The binder in this series, a nanobody, covers a patch of the bacterial RNA-binding protein KhpA made up of helical segments, the glycine-containing loop between them and a neighbouring strand. The patch mixes aliphatic side chains and exposed backbone with serines and positively charged residues.

Target sequence: MSYRPFVETLVRSVVENPDEIQIDEEHEMGTRTFYVRVSPEDVGKVIGKSGRVVSAIRCVVSAVAAKSREKAFVKIVTD

Starting nanobody: QLQLQESGPGLVKPSETLSLTCTVSGGSITAGYYFWGWIRQPPGKGLEWIGDIFVGAGYDYNPSLENRVTISVDTSKNQFSLKLSSVTAADTAVYYCARADVNAPDEREYDVRGQGTLVTVSS

In silico complex, binder last:
């Protein structure tokens, strides 16, 4: 089972428009990539100053992935 | 192709404000998700990050400089700017503007950089 719901919870916690979140997951040979789309006015909140928010999200998601000996990437994407 | 060009005075007097502008051509400063930033290289030394901006969200500055730095954006001119107040000889450097993808492996891994402009602080 994917930990996409965990990634979604982290993103929802920092945005103003949680109903506009879209997360697509790609899983291949021990690697998971989460493509995160949020409303334009929320991108800055997900990134944060100095990238602090997105770095924290990536760090925690990587720790979860490591329990299954996987690598995980979180990418903030445009349409 | 995207290009960045620094402009501004090459000579600034001590205690005054250094002011530089970066003009972006070949692409829009609002397109995609990028940090737009300023770095500098004092003579004979390594590169030093000054600060960056994520357009429409927030600014981040090097803590050692943050009380003297302002970065601003003019989206209508496709430009962003640096002001560094209260300069001293220690601020003499080549100044570069630069862009980094928010998804790059290193948060400050710049993929496009200007040619650089020397700013000398001298009385």
């Amino acid at each position: 089972m994917s930990y996409r719901p965990f990634v979604e919870t982290l993103v929802r916690s920092v945005v103003e428009n949680p109903d506009e979140i879209q997360i697509d997951e790609e899983h291949e040979m021990g690697t998971r990539t989460f493509y995160v789309r949020v409303s334009p006015e929320d991108v800055g909140k997900v990134i944060g100053k100095s990238g602090r928010v997105v770095s924290a999200i990536r760090c925690v998601v990587s720790a979860v992935a490591a329990k299954s000996r996987e690598k995980a990437f979180v990418k903030i994407v445009t349409d | 192709q995207l290009q960045l060009q620094e402009s501004g005075p090459g000579l600034v007097k001590p205690s005054e404000t250094l002011s530089l502008t970066c003009t972006v051509s070949g692409g829009s400063i609002t397109a995609g998700y990028y940090f737009w930033g300023w770095i500098r290289q004092p003579p004979g030394k390594g590169l030093e990050w000054i600060g960056d901006i994520f357009v429409g969200a927030g600014y981040d500055y090097n803590p050692s400089l943050e009380n003297r730095v302002t970065i601003s954006v003019d989206t209508s001119k496709n430009q962003f700017s640096l002001k560094l107040s209260s300069v001293t000889a220690a601020d003499t450097a080549v100044y570069y503007c630069a862009r980094a993808d928010v998804n790059a492996p290193d948060e400050r891994e710049y993929d496009v950089r200007g040619q650089g402009t020397l700013v000398t602080v001298s009385s």

Residues are numbered sequentially along each chain, without an antibody numbering scheme. The target's helices contribute Val43, Gly44, Ile47, Arg52, Val54, Ser55 and Arg58. The loop runs from Gly48 to Gly51, and the strand supplies Val74 to Ile76, with Thr78 just beyond it.

In the starting nanobody, Tyr33 and Phe35 of CDR1 lie against the target's strand and the helix carrying Ile47. From CDR2, Phe54 and Ala57 meet that same helix while Asp60 reaches the loop. CDR3 adds Val102, Asn103, Glu107 and Arg108, all of which form hydrogen bonds. Every structure and every change in binding described here is computed, not measured. Each round makes one mutation in the running best and is judged against it.

## Round 1: Y33L

Replacing tyrosine with leucine in CDR1, Y33L, improves the modelled interface. Tyr33 lies across target residues Val43, Ile76, Val77 and Thr78, whereas leucine keeps only Ile76 and Thr78. Nearby, binder Phe35 gains contact with target Gly51 and binder Ala57 with target Gly48, and the hydrogen bond to target Ser50 passes from binder Asp60 to Asp52. The smaller side chain may let the nanobody settle closer to the loop. Leu33 is carried forward.

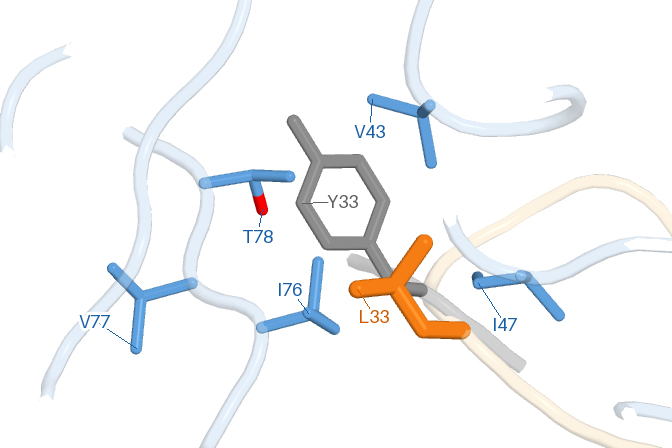
Y33L, with the old side chain in gray, the new one in orange and target residues Val43, Ile47, Ile76, Val77 and Thr78 in blue. Here and below, any dashes link polar atoms that lie close in one sampled model; the text counts only contacts that most of the models share.

## Round 2: F35I

With F35I, also in CDR1, predicted affinity rises. The phenylalanine ring touches target Ile47, Ser50 and Gly51, and isoleucine retains just Ser50. However, binder Asp52 now rests against Ser50 too, and binder Glu107 forms a salt bridge with target Arg58. A compact side chain seems to help its neighbours fit, enough to offset a close approach between the positive charges of binder Arg108 and target Arg52. Ile35 joins the running best.

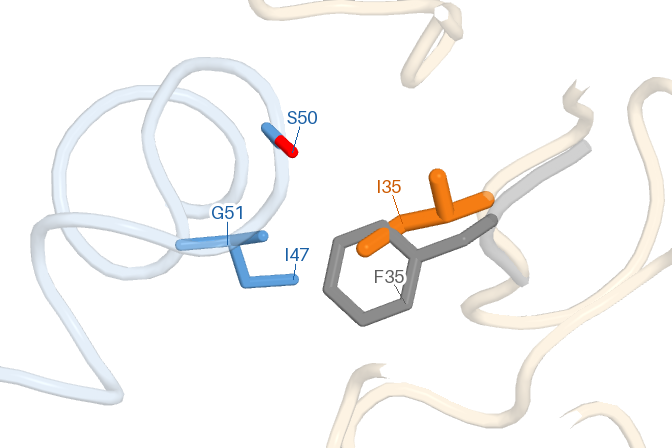
F35I beside target residues Ile47, Ser50 and Gly51.

## Round 3: F54Y

F54Y adds a hydroxyl to an aromatic ring in CDR2, and predicted affinity falls. Tyrosine keeps the phenylalanine's contact with target Ile47 and also reaches Gly44, but binder Leu33, which rests on Ile47 in the running best, no longer does. A hydroxyl is costly to bury without a hydrogen-bond partner, which may be the difficulty at this nonpolar spot. Phe54 stays.

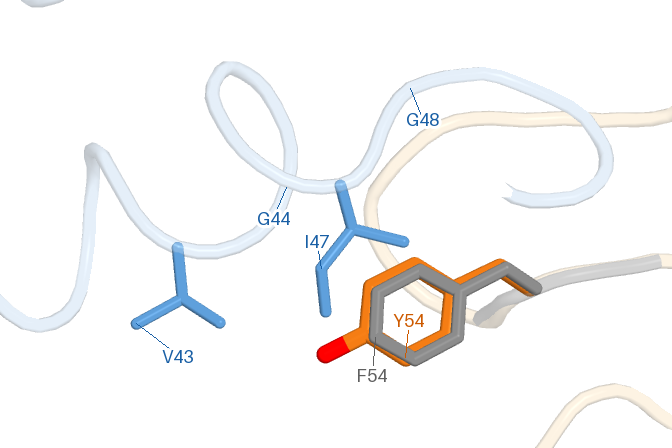
F54Y with target residues Val43, Gly44, Ile47 and Gly48.

## Round 4: Y59W

The modelled interface deteriorates when Y59W enlarges another CDR2 ring. Neither tyrosine nor tryptophan does more than graze target Lys49, so local contacts do not explain the result. Farther away, binder Glu107 loses its salt bridge to target Arg58, while binder Arg108 moves away from the like charge of target Arg52. The mutation is dropped.

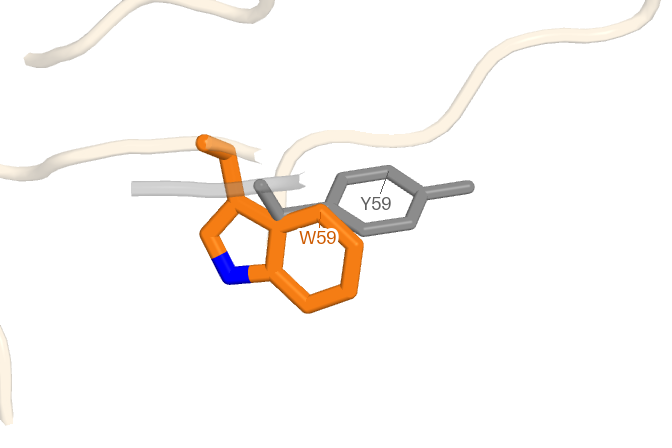
Y59W, with no target residue near enough to be drawn.

## Round 5: G58S

G58S gives a CDR2 glycine a small polar side chain, and predicted affinity falls. Serine makes fuller contact with target Lys49, as does binder Asp60, and binder Phe54 gains target Val43 and Gly44. In exchange, binder Ala57 lifts off target Gly44 and Gly48, and binder Leu33 leaves target Ile47. Glycine permits backbone angles that other residues resist, so it may be needed to seat this part of CDR2. Gly58 is retained.

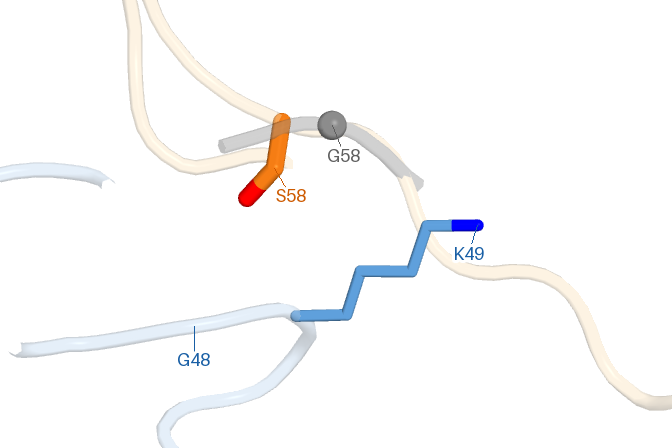
G58S next to target residues Gly48 and Lys49.

## Round 6: L33I

Exchanging leucine for its isomer in CDR1, L33I, makes predicted affinity fall sharply. Isoleucine still meets target Ile47 and Ile76 but misses Thr78, while binder Phe54 picks up target Gly44. The contact changes are modest for so large an effect. Isoleucine branches closer to the backbone than leucine, which suggests that shape matters here as well as hydrophobicity. The running best keeps Leu33.

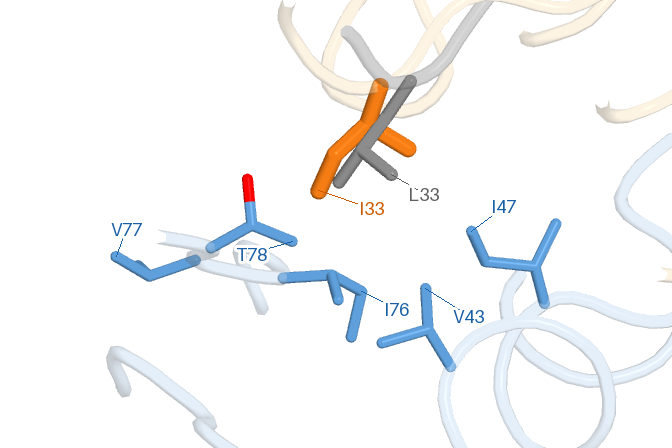
L33I among target residues Val43, Ile47, Ile76, Val77 and Thr78.

## Round 7: E107M

E107M replaces a charged CDR3 residue with a flexible nonpolar one, and the modelled interface improves. Glutamate lies against target Ser55 and pairs with Arg58. Methionine gives up these interactions and settles against target Gly51 and Val54, and binder Arg108 no longer sits close to target Arg52. An exposed salt bridge often contributes little because water competes for the charges, so nonpolar packing and relief of repulsion could well outweigh its loss. Met107 is carried forward.

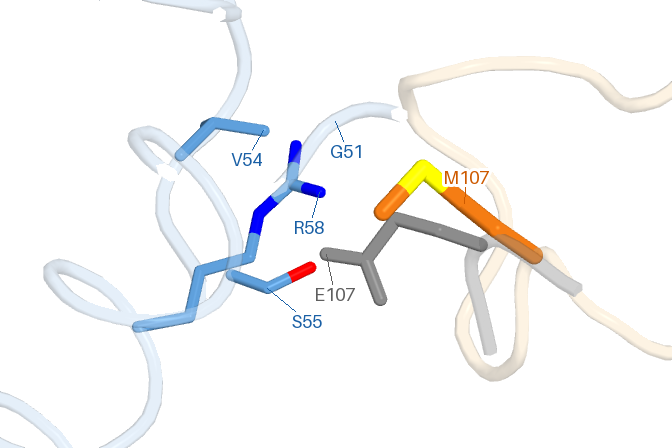
E107M with target residues Gly51, Val54, Ser55 and Arg58.

## Round 8: A57Y

Placing a large ring in CDR2 with A57Y causes the modelled interface to deteriorate severely. Alanine sits against target Gly44 and Gly48, where the absence of side chains allows a close approach to the backbone. Tyrosine keeps only Gly44, and a new hydrogen bond from binder Asp60 to target Ser50 does not compensate. The ring is probably too bulky for so close a fit, and Ala57 remains.

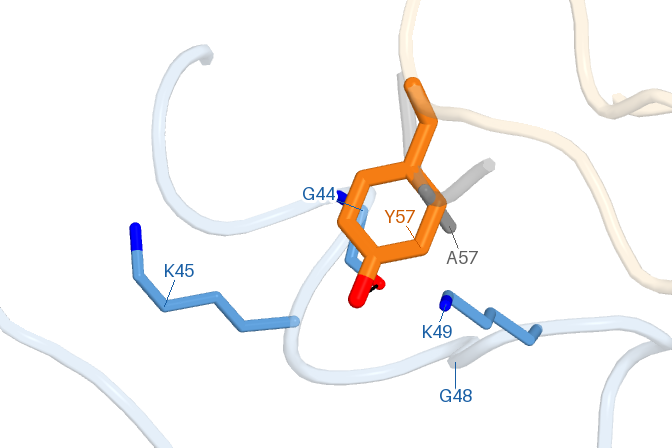
A57Y near target residues Gly44, Lys45, Gly48 and Lys49.

## Round 9: G56K

Predicted affinity rises with G56K, which puts a long, charged side chain on the adjacent CDR2 position. Glycine only brushes target Gly44, whereas lysine lies against Val43, and binder Ala57 extends its contacts to target Lys49. No salt bridge appears, so the benefit plausibly comes from the hydrocarbon stem of lysine covering the valine. Lys56 enters the running best.

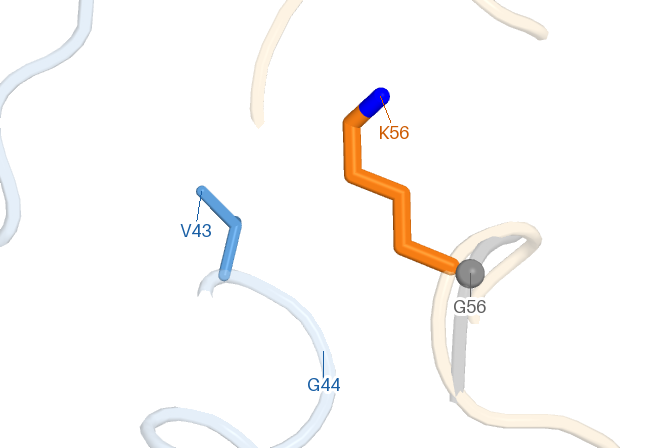
G56K beside target residues Val43 and Gly44.

## Round 10: Y59T

Y59T trades a CDR2 ring for a small polar side chain and leaves predicted affinity essentially unchanged. Threonine, like tyrosine, is at the very edge of contact with target Lys49. The ring therefore appears to contribute little directly to the interface. With no gain from the exchange, Tyr59 stays.

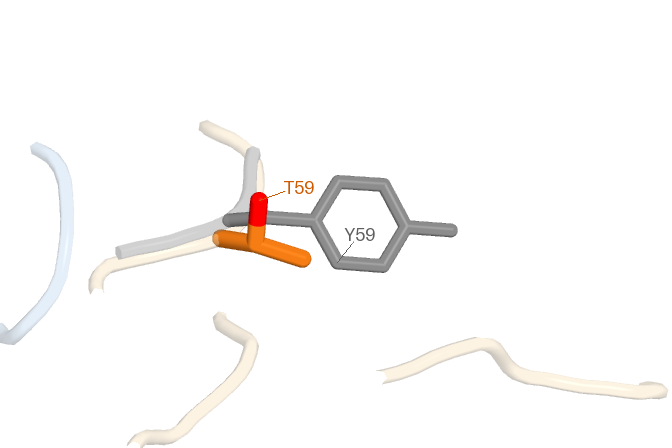
Y59T, shown without target residues because none lies close enough.

## Round 11: A57S

The modelled interface holds about steady under A57S in CDR2. Serine preserves alanine's contacts with target Gly48 and Lys49 and forms a hydrogen bond to the backbone of Gly44. It seems small enough to fit, but the new bond may only repay the cost of taking its hydroxyl out of water. The running best retains alanine.

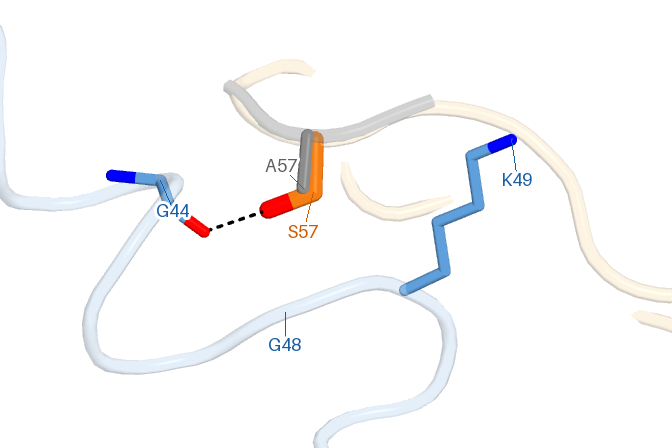
A57S against target residues Gly44, Gly48 and Lys49.

## Round 12: N103W

N103W introduces a bulky aromatic residue into CDR3, and predicted affinity falls steeply. Asparagine forms hydrogen bonds with target Arg58 and the backbone of Ile76 while resting on Lys75. Tryptophan touches Lys75 and Ile76 but makes neither bond. New hydrogen bonds from binder Asp60 to target Ser50 and from the backbone of binder Ala104 to target Arg58 apparently cannot replace the amide's link between helix and strand. The mutation is discarded.

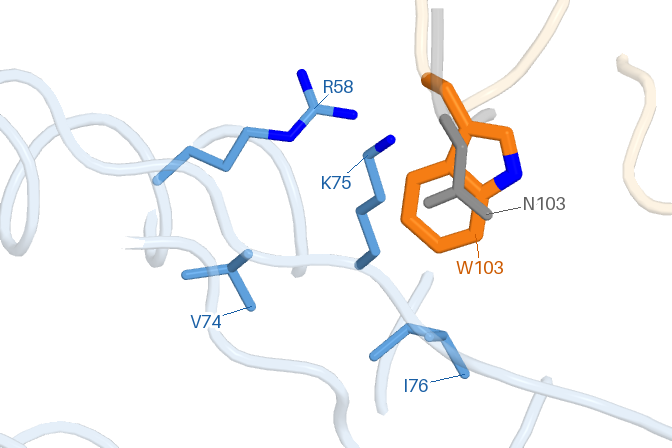
N103W with target residues Arg58, Val74, Lys75 and Ile76.

## Round 13: A57Y

A57Y returns, now with Lys56 beside it, and the modelled interface again deteriorates greatly. Tyrosine reaches target Val43 and keeps Gly44 but abandons Gly48 and Lys49. Binder Lys56 loses its own contact with Val43, although binder Asp60 gains interactions with target Lys49 and Ser50. The same outcome in a different background strengthens the inference that this site lacks room for a ring. Ala57 is kept.

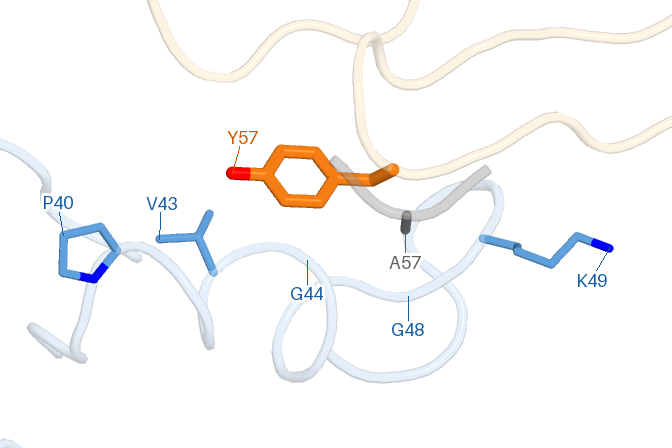
A57Y among target residues Pro40, Val43, Gly44, Gly48 and Lys49.

## Round 14: F54L

When F54L swaps an aromatic CDR2 residue for an aliphatic one, predicted affinity falls a long way. Both side chains touch target Ile47. Around them, target Lys49 loses contact with binder Ala57 and gains it with binder Asp60, which also forms a hydrogen bond to target Ser50. These shifts hardly account for the size of the loss, though a broad, flat ring may cover Ile47 more fully than leucine can. Phe54 is retained.

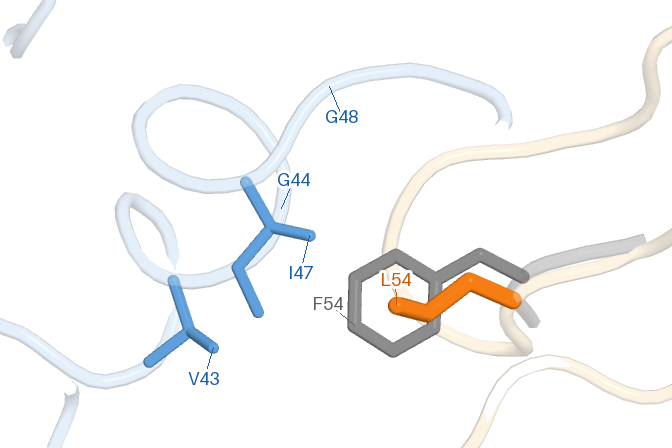
F54L near target residues Val43, Gly44, Ile47 and Gly48.

## Round 15: A57G

A57G removes a single methyl group from CDR2, and the modelled interface deteriorates sharply. Alanine fits against target Gly44, Gly48 and Lys49, whereas glycine scarcely reaches any of them. Taken with the serine and tyrosine variants, this suggests a shallow space that needs filling but accepts only a small side chain. Alanine stays in the running best.

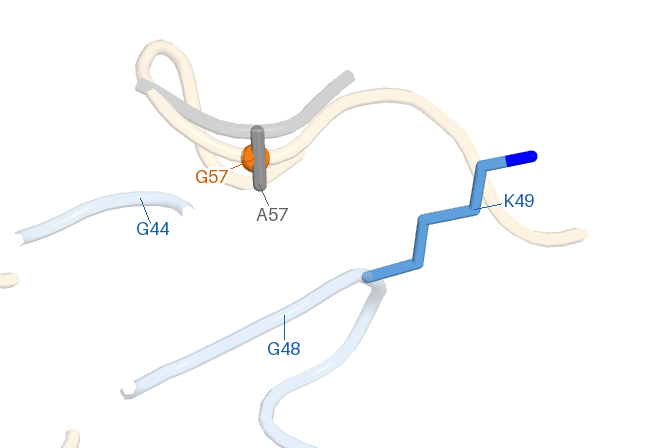
A57G with target residues Gly44, Gly48 and Lys49.

## Round 16: N103A

Predicted affinity falls heavily when N103A trims the CDR3 amide away. Alanine has a backbone hydrogen bond to target Arg58, but the bond to Ile76 and the contact with Lys75 disappear. Gains by binder Leu33, Ala104 and Pro105, with target Val43, Arg58 and Phe73 respectively, do not make up the difference. Since a larger and a smaller replacement both fare badly, asparagine's hydrogen bonding is the likely requirement. Asn103 remains.

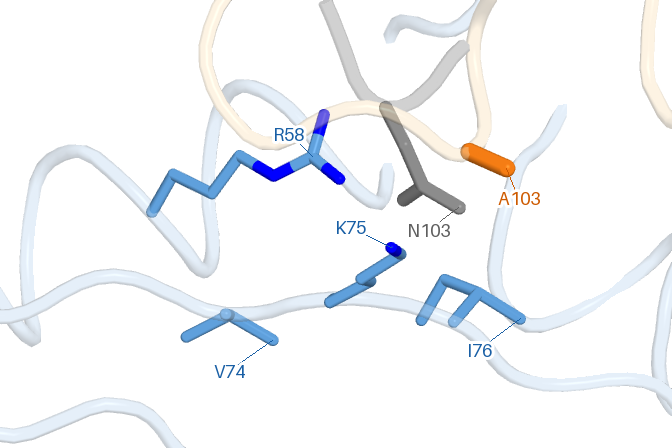
N103A beside target residues Arg58, Val74, Lys75 and Ile76.

## Round 17: F54Y

F54Y is repeated with Lys56 and Met107 in place, and this time predicted affinity falls by a wide margin. Tyrosine meets target Ile47 just as phenylalanine does, so the contacts offer no explanation. An unpartnered hydroxyl near a nonpolar surface remains a possible cause in both backgrounds. The running best is unchanged.

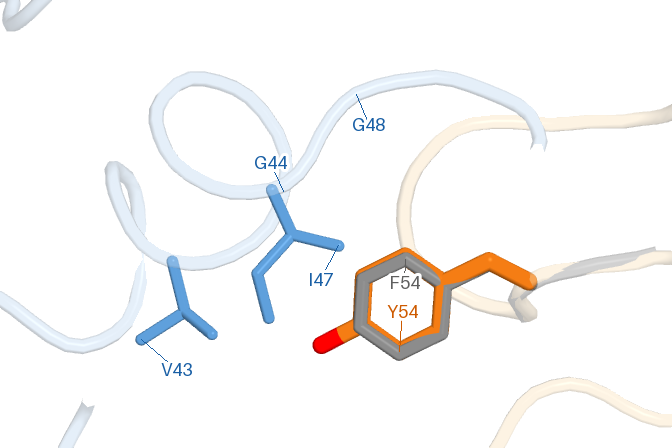
F54Y alongside target residues Val43, Gly44, Ile47 and Gly48.

## What the target wants from a binder

The best design of the series combines Y33L, F35I, G56K and E107M. Its predicted affinity is far above that of the starting nanobody, and its interface is modelled with confidence.

Final nanobody: QLQLQESGPGLVKPSETLSLTCTVSGGSITAGLYIWGWIRQPPGKGLEWIGDIFVKAGYDYNPSLENRVTISVDTSKNQFSLKLSSVTAADTAVYYCARADVNAPDMREYDVRGQGTLVTVSS

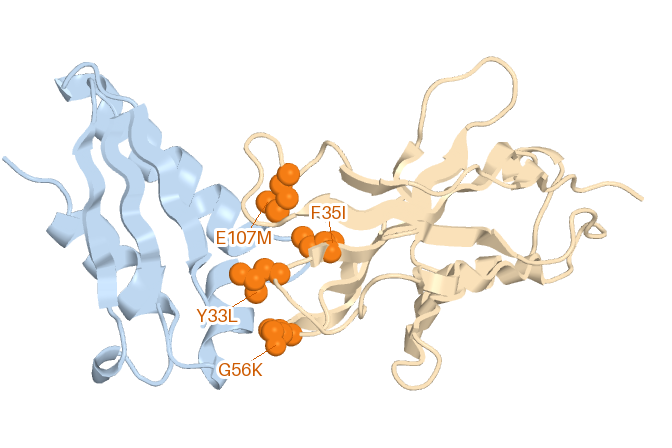
The whole final complex, with the target in pale blue, the binder in pale orange and the side chains that differ from the start as orange spheres.

The predictions favor a nonpolar centre built around target Ile47, covered by binder Leu33, Phe54 and Val102. Shape appears to matter closely there. Position 33 does best with leucine, which also reaches target Ile76 and Thr78, and position 54 with phenylalanine. Beside this centre, binder position 57 needs a small side chain, alanine or serine, against target Gly44 and Gly48. Lysine at binder position 56 covers target Val43, and glycine is preferred to serine at 58.

Along the target's loop, the predictions favor isoleucine over phenylalanine at binder position 35 and methionine over glutamate at 107. Binder Asp52 forms a hydrogen bond to target Ser50, and binder Asp60 a salt bridge to target Arg52, although neither is tested by mutation. The clearest polar requirement is binder Asn103, whose hydrogen bonds join target Arg58 to the backbone of Ile76. Binder position 59 is peripheral and tolerates threonine, though tryptophan is unfavorable.

The changes to avoid, by these predictions, are a ring or a glycine at 57, removal of the amide at 103, and the seemingly conservative substitutions of isoleucine at 33 and tyrosine or leucine at 54.